# A nanobody against glutaredoxin, replacement by replacement

The starting design is a nanobody (VHH) modelled against several loops and strands of its target, glutaredoxin.

Target sequence: MENSQLRAKIYGIPEDVYRCAGCAAVKEIFDEFKIPYEFIDVIYMAGDVQYNYKAIEEAAKASGVFPSKRVNYPVVILGGVYYPNLRTIKERLGELGYDIDSLD

Starting design: EVQLVESGGGLVQAGGSLRLFCAASGFPFKDRVMAWLRQAPGKRREWVAMIGLRGKTKYADSVKDRFTISRDNAKNTVSLQMNSLKPEDTAIYFCAAIEVEAPDPLKIKYHWGQGTQVTVSS

Predicted starting complex, target first:
């Protein structure tokens, strides 16, 4: 992944379906630093509330729990690398020169 | 205990309107996706409409533009306004609350009411 085009992928739960504080927190950080990201719904409303099984399997593999489907959402891939929590995401962004102390 | 009580059903002429209500108790209502489903005689229960935590709505194609789902988080109620009713809308209508029980792993659980009969005569 080229550093000039840092981007992220978030496997998470849409806020209209579930109150996912971790999903909201990560989106807020990436929005603040203008880091483009793709948000992949692991469940969705489509005439029913349904599992996105492909997304769940991808999240399980990326977070290292596969073949288990017991995934701790959100699963965040930043610059192609999995980070298990908000602290490690912030640490990595600080290493890359982002002003993490400006977050509040 | 989760309780969902539907009301407002009845007999109505084709082309008419009816408004269903669902009173909810025993759970944090504002944190649940709410839905209406229906079951006609001899048929499987089908989704009619759903409304998310922040008010996003989805409708079955057969009722789109005729039915409107809404929620009142202050009163713990969900309603279904049904306009331009057709005989094929005849069914028992059920209110449902949908819980994401365990996001790790994700587990979706449904709670159902007892239903209210809607009959549309030609």
């Amino acid at each position: 992944m080229e550093n000039s085009q840092l981007r992220a992928k978030i496997y998470g739960i849409p806020e209209d379906v579930y109150r996912c504080a971790g999903c909201a927190a990560v989106k807020e950080i990436f929005d603040e630093f203008k880091i483009p990201y793709e948000f992949i719904d692991v469940i969705y409303m489509a005439g029913d509330v349904q599992y996105n099984y492909k997304a769940i399997e991808e999240a399980a593999k990326a977070s290292g729990v596969f073949p288990s489907k017991r995934v701790n959402y959100p699963v965040v891939i930043l610059g192609g690398v999995y980070y298990p929590n908000l602290r490690t995401i912030k640490e990595r962004l600080g290493e890359l020169g982002y002003d993490i102390d400006s977050l509040d | 205990e989760v309780q969902l009580v539907e009301s407002g059903g009845g007999l109505v002429q084709a082309g008419g309107s009816l408004r269903l209500f669902c009173a909810a108790s025993g759970f944090p209502f504002k944190d649940r996706v709410m839905a209406w489903l229906r079951q006609a005689p001899g048929k499987r229960r089908e989704w009619v409409a759903m409304i998310g935590l922040r008010g996003k709505t989805k409708y079955a194609d057969s009722v789109k533009d005729r039915f409107t789902i809404s929620r009142d988080n202050a009163k713990n109620t969900v309603s279904l306004q049904m306009n331009s009713l057709k005989p094929e809308d005849t069914a028992i209508y059920f209110c449902a609350a949908i819980e994401v029980e365990a996001p790790d792993p994700l587990k979706i659980k449904y709670h159902w009411g007892q239903g209210t009969q809607v009959t549309v005569s030609s």

Residues are numbered sequentially along each chain, not by an antibody scheme. The binder's CDR1 and CDR2 meet the target loop from E15 to R19, with salt bridges from binder D31 to target R19 and from binder R54 to target E15. CDR3 covers target Y18 and a largely hydrophobic patch formed by V42, I43, V49, Y51 and Y73. Binder W47 and M50 rest against target G47 and D48.

All structures and effects on binding here are predictions, and they may be mistaken. Each trial modifies the incumbent, the best design so far, and is compared with it.

## 1. L106I

L106I, in CDR3, is expected to make little difference, so the starting design remains the incumbent. Leucine lies against target V42, I43, Y51 and Y73. Isoleucine trades V42 for target I13 and keeps the other contacts, including a backbone hydrogen bond to Y51. Binder D104 also gains a salt bridge with target R70. The patch seems to accept either shape of this hydrophobic side chain.

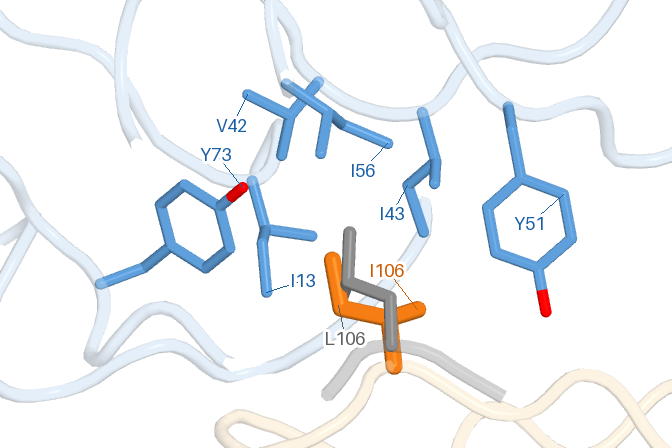
L106I, with the old side chain in gray, the new one in orange, and target residues including I13, V42, I43, Y51 and Y73 in blue. In every panel, a dashed line is a polar contact in that particular model; the text goes by what most predictions agree on, which may be fewer bonds.

## 2. V100T

The CDR3 replacement V100T is expected to hurt badly. Valine sits against target Y18, while the threonine variant cannot be placed reliably on the target. The two side chains are nearly the same size, so the likely cost is a hydroxyl group taken out of water without a good hydrogen-bond partner.

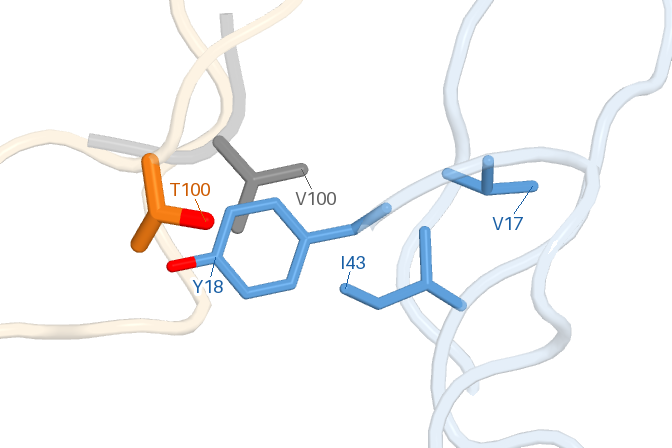
V100T beside target V17, Y18 and I43.

## 3. V33T/G52L

Together, V33T in CDR1 and G52L in CDR2 are expected to hurt greatly. In the incumbent, binder V33 contacts target V17, and binder G52 just grazes target D16 and M45. The variant has no dependable bound model. Threonine may be too polar, or leucine too large for a glycine's space, but the pair does not separate these causes.

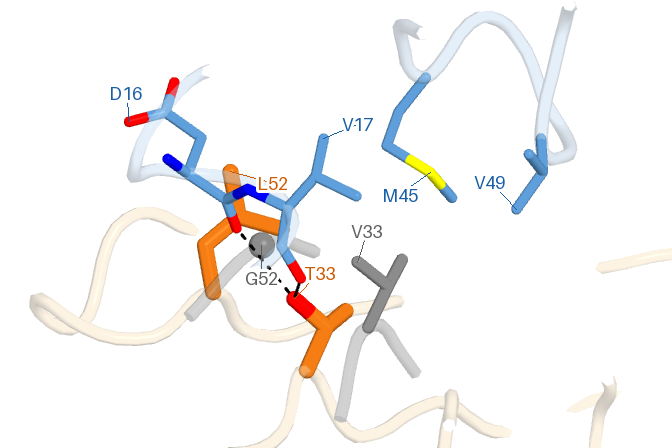
V33T/G52L with target D16, V17, M45 and V49.

## 4. D104P/Y110I

D104P/Y110I, both in CDR3, is expected to help and becomes the incumbent. Binder D104 gives up a hydrogen bond to the backbone of target V71, and the proline nestles against target R70, V71 and N72. Binder Y110 hydrogen-bonds to target D48 and the V49 backbone, whereas isoleucine makes no lasting contact. Binder I108 adds contacts with target I43 and Q50. Broader packing and perhaps a stiffer loop may outweigh the lost bonds, though this trial alone cannot credit either replacement.

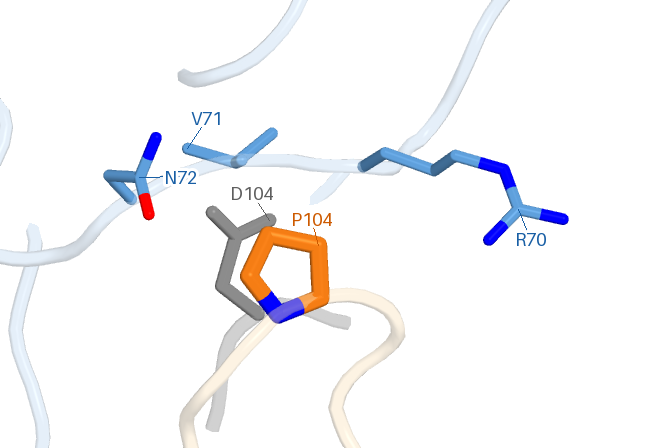
D104P beside target R70, V71 and N72.

## 5. L53Y/G55K

The CDR2 pair L53Y/G55K is expected to hurt severely. Binder L53 lies along target D16, V17 and Y18 and shares a backbone-to-backbone hydrogen bond with D16, which binder G55 only brushes. No convincing placement emerges for the variant. Extra bulk at either position could disturb this close approach, and the turn may need glycine's flexibility.

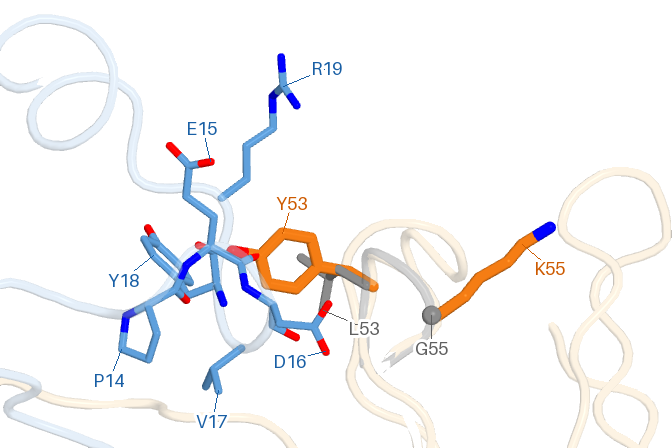
L53Y/G55K laid onto the earlier design's pose, with target P14 through R19.

## 6. V100W

V100W is expected to hurt by a wide margin. The incumbent's valine touches target Y18 and I43. Tryptophan keeps both, reaches target V17 and V49, and hydrogen-bonds to the V17 backbone. Binder P104 and L106 gain interactions too, but binder A102 loses target Y18, and binder I108 loses target I43 and Q50. The large ring may win its own contacts by displacing its CDR3 neighbours.

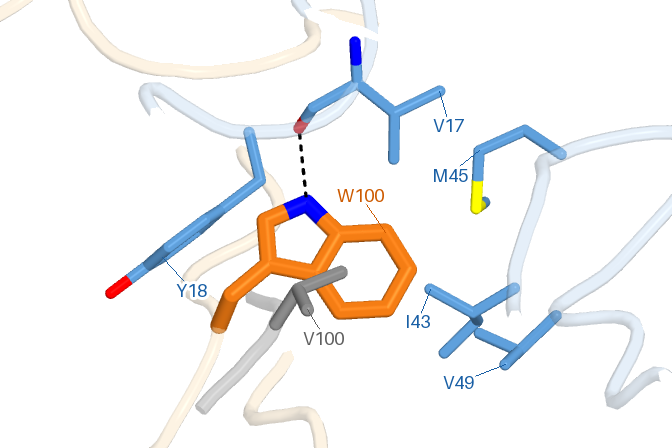
V100W among target V17, Y18, I43, M45 and V49.

## 7. L106D

L106D is expected to hurt heavily. The leucine is seated among target V42, I43, Y51 and Y73, and with aspartate the modelling finds no trustworthy complex. A short, charged side chain probably leaves this patch poorly covered and pays a high price for shedding its water.

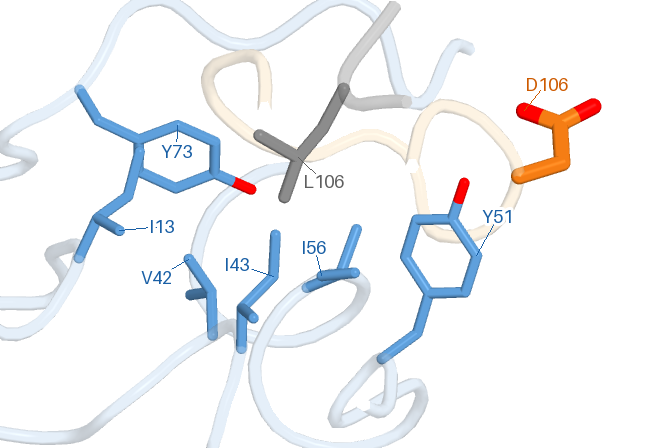
L106D laid onto the earlier design's pose, near target V42, I43, Y51 and Y73.

## 8. I110R

I110R is expected to help, and it joins D104P in the incumbent. Where isoleucine has no stable partner, arginine forms a salt bridge with target D48 and a hydrogen bond to the backbone of target V49. These are the partners of the original tyrosine. Arginine appears to suit the site because it is long enough to reach them, donates hydrogen bonds and complements the aspartate's charge.

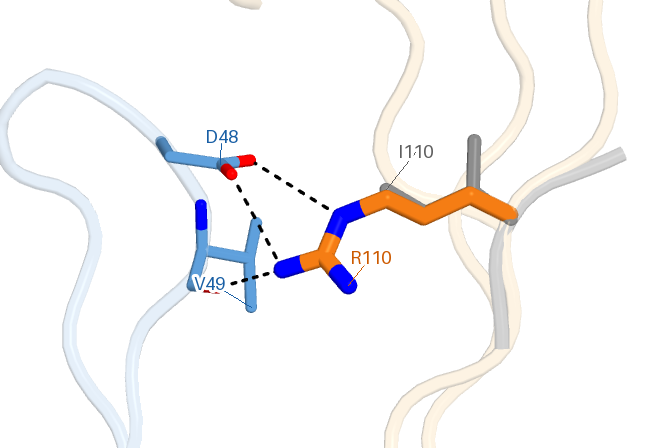
I110R with target D48 and V49.

## 9. R54L

In CDR2, R54L is expected neither to help nor to hurt, and the incumbent stands. The salt bridge to target E15 disappears, but leucine leans on target E15 and D16 and retains the backbone hydrogen bond to D16. Binder K56 stops packing against that aspartate. The salt bridge thus seems dispensable, as charge pairs open to water often are.

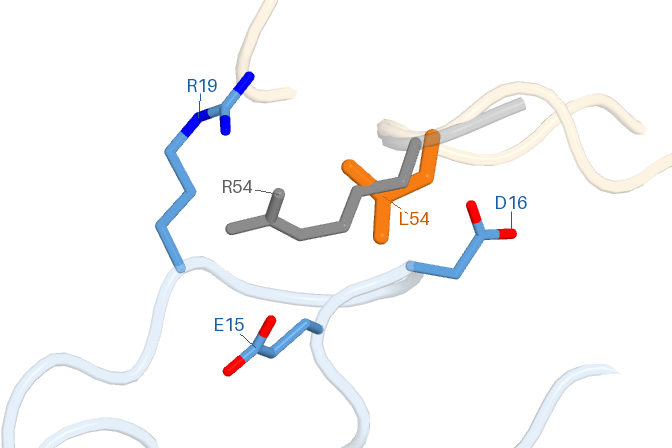
R54L near target E15, D16 and R19.

## 10. L53R/P104D

Combining L53R with the reversion P104D is expected to hurt. Arginine keeps the leucine's contacts and adds a salt bridge with target E15 and a hydrogen bond to its backbone. However, target R19 loses its salt bridge with binder D31 and its hydrogen bond with the binder K30 backbone. In CDR3, aspartate pairs with target R70 but lacks proline's packing against target V71 and N72. Losses at either site could outweigh the new charge pairs.

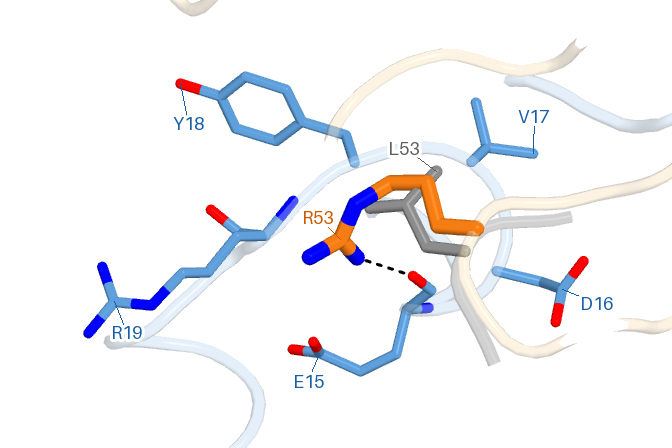
L53R along target E15 through R19.

## 11. K30W/V100F

K30W/V100F is expected to hurt sharply. In CDR1, tryptophan rests on target R19 and removes a positive charge from beside it, but the backbone hydrogen bond there is lost. In CDR3, phenylalanine keeps valine's contacts with target V17, Y18 and I43 and adds V49. Meanwhile binder V33 loses target V49, and binder A102 loses target Y18. This resembles the crowding suspected in trial 6, although K30W may share the blame.

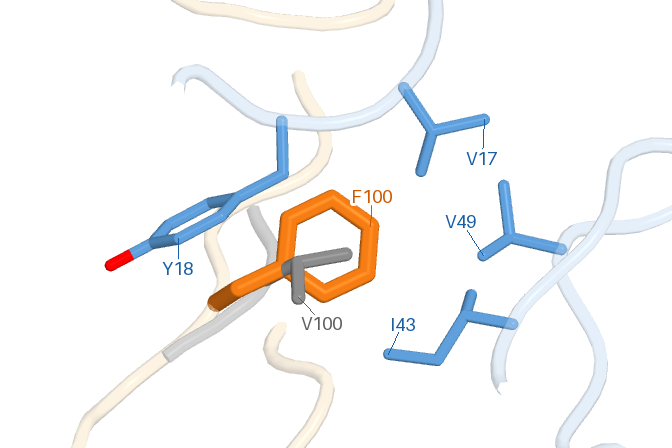
V100F among target V17, Y18, I43 and V49.

## 12. P104D

On its own, P104D is expected to hurt. Aspartate again exchanges packing against target V71 and N72 for a salt bridge with target R70, and new contacts from binder A102 and L106 do not compensate. This isolates the preference for proline over aspartate, plausibly because its ring fits the target loop and restrains CDR3. The reversion could also account for the outcome of trial 10.

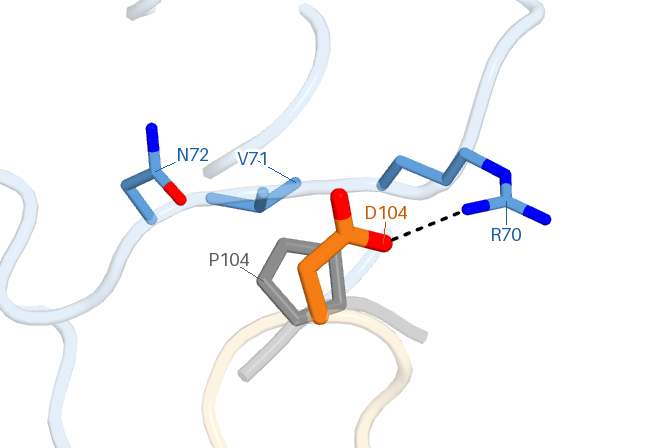
P104D beside target R70, V71 and N72.

## 13. D31W/L53W

The double replacement D31W/L53W is expected to hurt. Binder W31 touches target R19 but cannot replace the aspartate's salt bridge. Binder W53 extends the leucine's footprint to target E15, and binder K56 gains a salt bridge with target D16, yet backbone hydrogen bonds from binder K30 and R54 vanish. The rings may cover more of the target loop at the expense of its polar fit.

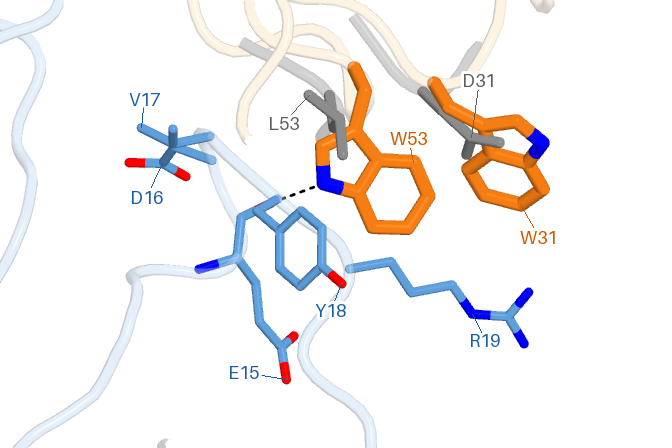
D31W/L53W along target E15 through R19.

## 14. V33K

V33K, in CDR1, is expected to hurt a great deal. The incumbent's valine is tucked against target V17, M45 and V49, and the lysine variant finds no reliable binding position. These nonpolar neighbours offer nothing to balance a charge, and the longer side chain probably fits poorly as well.

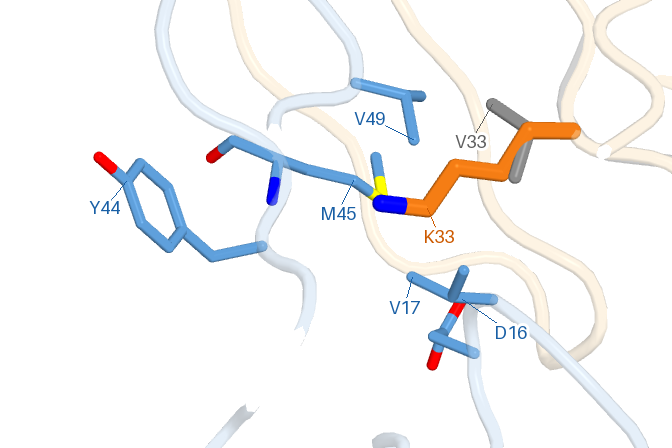
V33K laid onto the earlier design's pose, near target V17, M45 and V49.

## 15. V100W

Now made with R110 in the binder, V100W is again expected to hurt badly. Tryptophan touches target V17, Y18 and V49 but lacks valine's contact with target I43. Binder V33 loses target V49, and binder K30 and L53 lose backbone hydrogen bonding to the target. The details differ from trial 6, but both suggest that the ring is too large for the site.

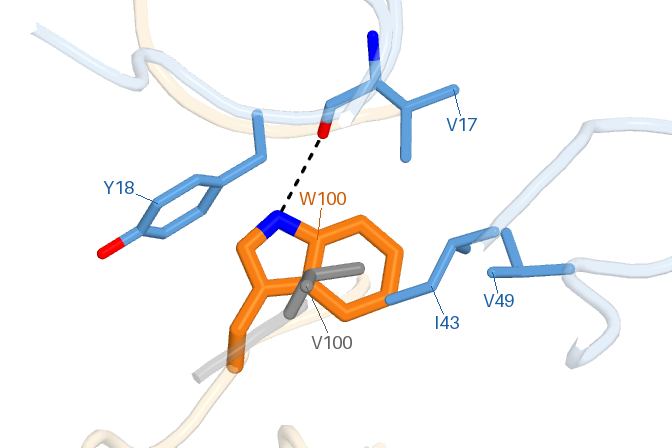
V100W with target V17, Y18, I43 and V49.

## 16. P105E

The CDR3 replacement P105E is expected to help and is carried into the incumbent. This proline makes no persistent target contact, whereas glutamate forms a salt bridge with target R70. Binder P103 also settles against target I13, Y18 and Y73, while binder L106 leaves target V42. Unlike P104D, this replacement engages the arginine without sacrificing binder P104, which may explain the benefit, along with the repacking of the loop.

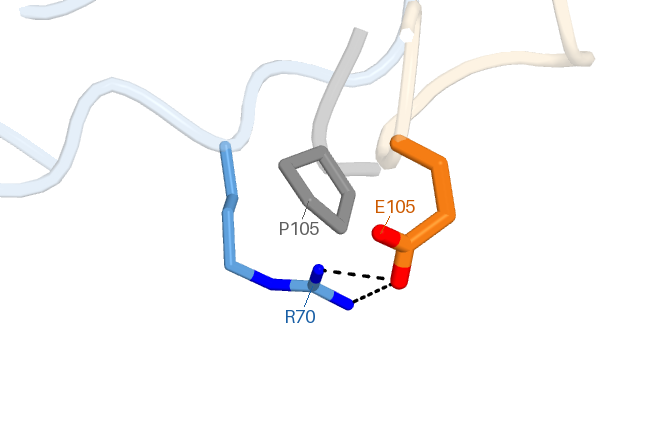
P105E with target R70.

## 17. V33I/R54V

V33I/R54V is expected to help, and both replacements enter the incumbent. Before the change, binder V33 packs only against target V49; isoleucine instead reaches target V17 and M45. Valine at binder position 54 drops the salt bridge to target E15 but preserves packing against target E15 and D16 and the backbone hydrogen bond to D16. Since R54L is neutral, better hydrophobic filling by isoleucine is a plausible cause, but neither replacement is tested alone.

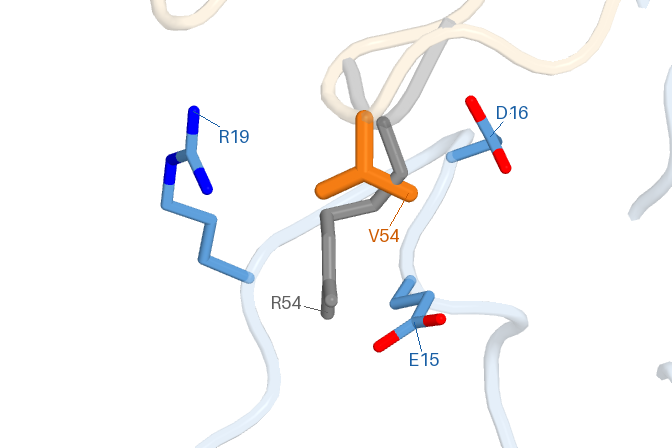
R54V near target E15, D16 and R19.

## 18. A102L/I108L

A102L/I108L, both in CDR3, is expected to hurt greatly and is not kept. Binder L102 adds target I13 to the alanine's contact with target Y18, while binder P103 loses both. Binder L108 gains a backbone hydrogen bond to target Y51 but loses target I43, and binder I33 comes away from target M45. The larger residue at 102 may compete with its neighbour, or the altered branching at 108 may fit less well.

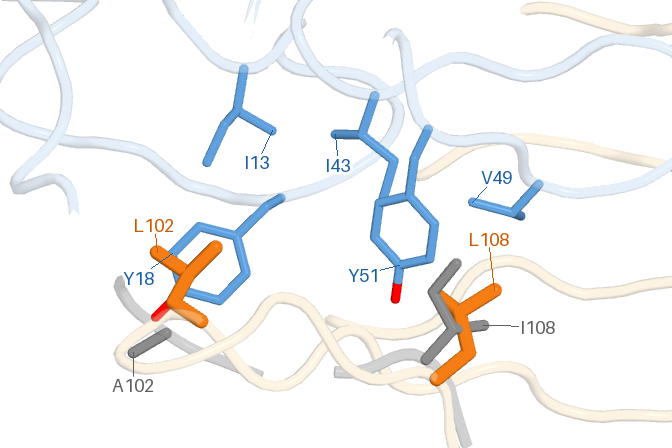
A102L/I108L with target I13, Y18, I43, V49 and Y51.

## The final design and what the target favors

The best design is the incumbent from trial 17, V33I/R54V/D104P/P105E/Y110R relative to the start. It is predicted to be a far better binder than the starting design, and its interface is modelled with confidence.

Final design: EVQLVESGGGLVQAGGSLRLFCAASGFPFKDRIMAWLRQAPGKRREWVAMIGLVGKTKYADSVKDRFTISRDNAKNTVSLQMNSLKPEDTAIYFCAAIEVEAPPELKIKRHWGQGTQVTVSS

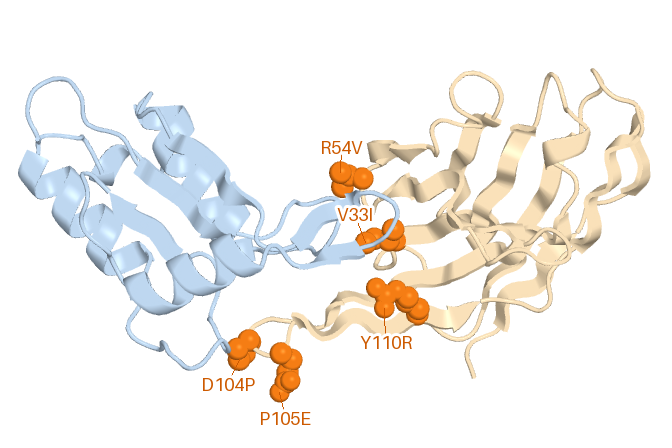
The whole final complex, with the target in pale blue, the binder in pale orange and the side chains that differ from the start as orange spheres.

The predictions favor a core of modestly sized aliphatic side chains. Binder I33 covers target V17 and M45, binder V100 meets target V17 and I43, and binder L106 and I108 flank target Y51. Isoleucine serves about as well as leucine at 106. Position 100 looks especially demanding, since both polar threonine and bulky tryptophan fare far worse than valine.

Around this core, the models favor proline at binder position 104 against target R70 and V71, and complementary charges at positions that otherwise lack a steady partner: glutamate at 105 for target R70 and arginine at 110 for target D48. They also support keeping binder D31 paired with target R19 and binder L53 along the target's D16 loop, although these are only changed alongside other residues. Binder position 54 does not appear to need a charge.

The predictions argue against charged or polar side chains in the hydrophobic core, large rings at binder position 100 and, less certainly, added bulk at binder G52, G55 and A102. A new contact is not expected to help reliably when it costs neighbouring residues their packing or hydrogen bonds.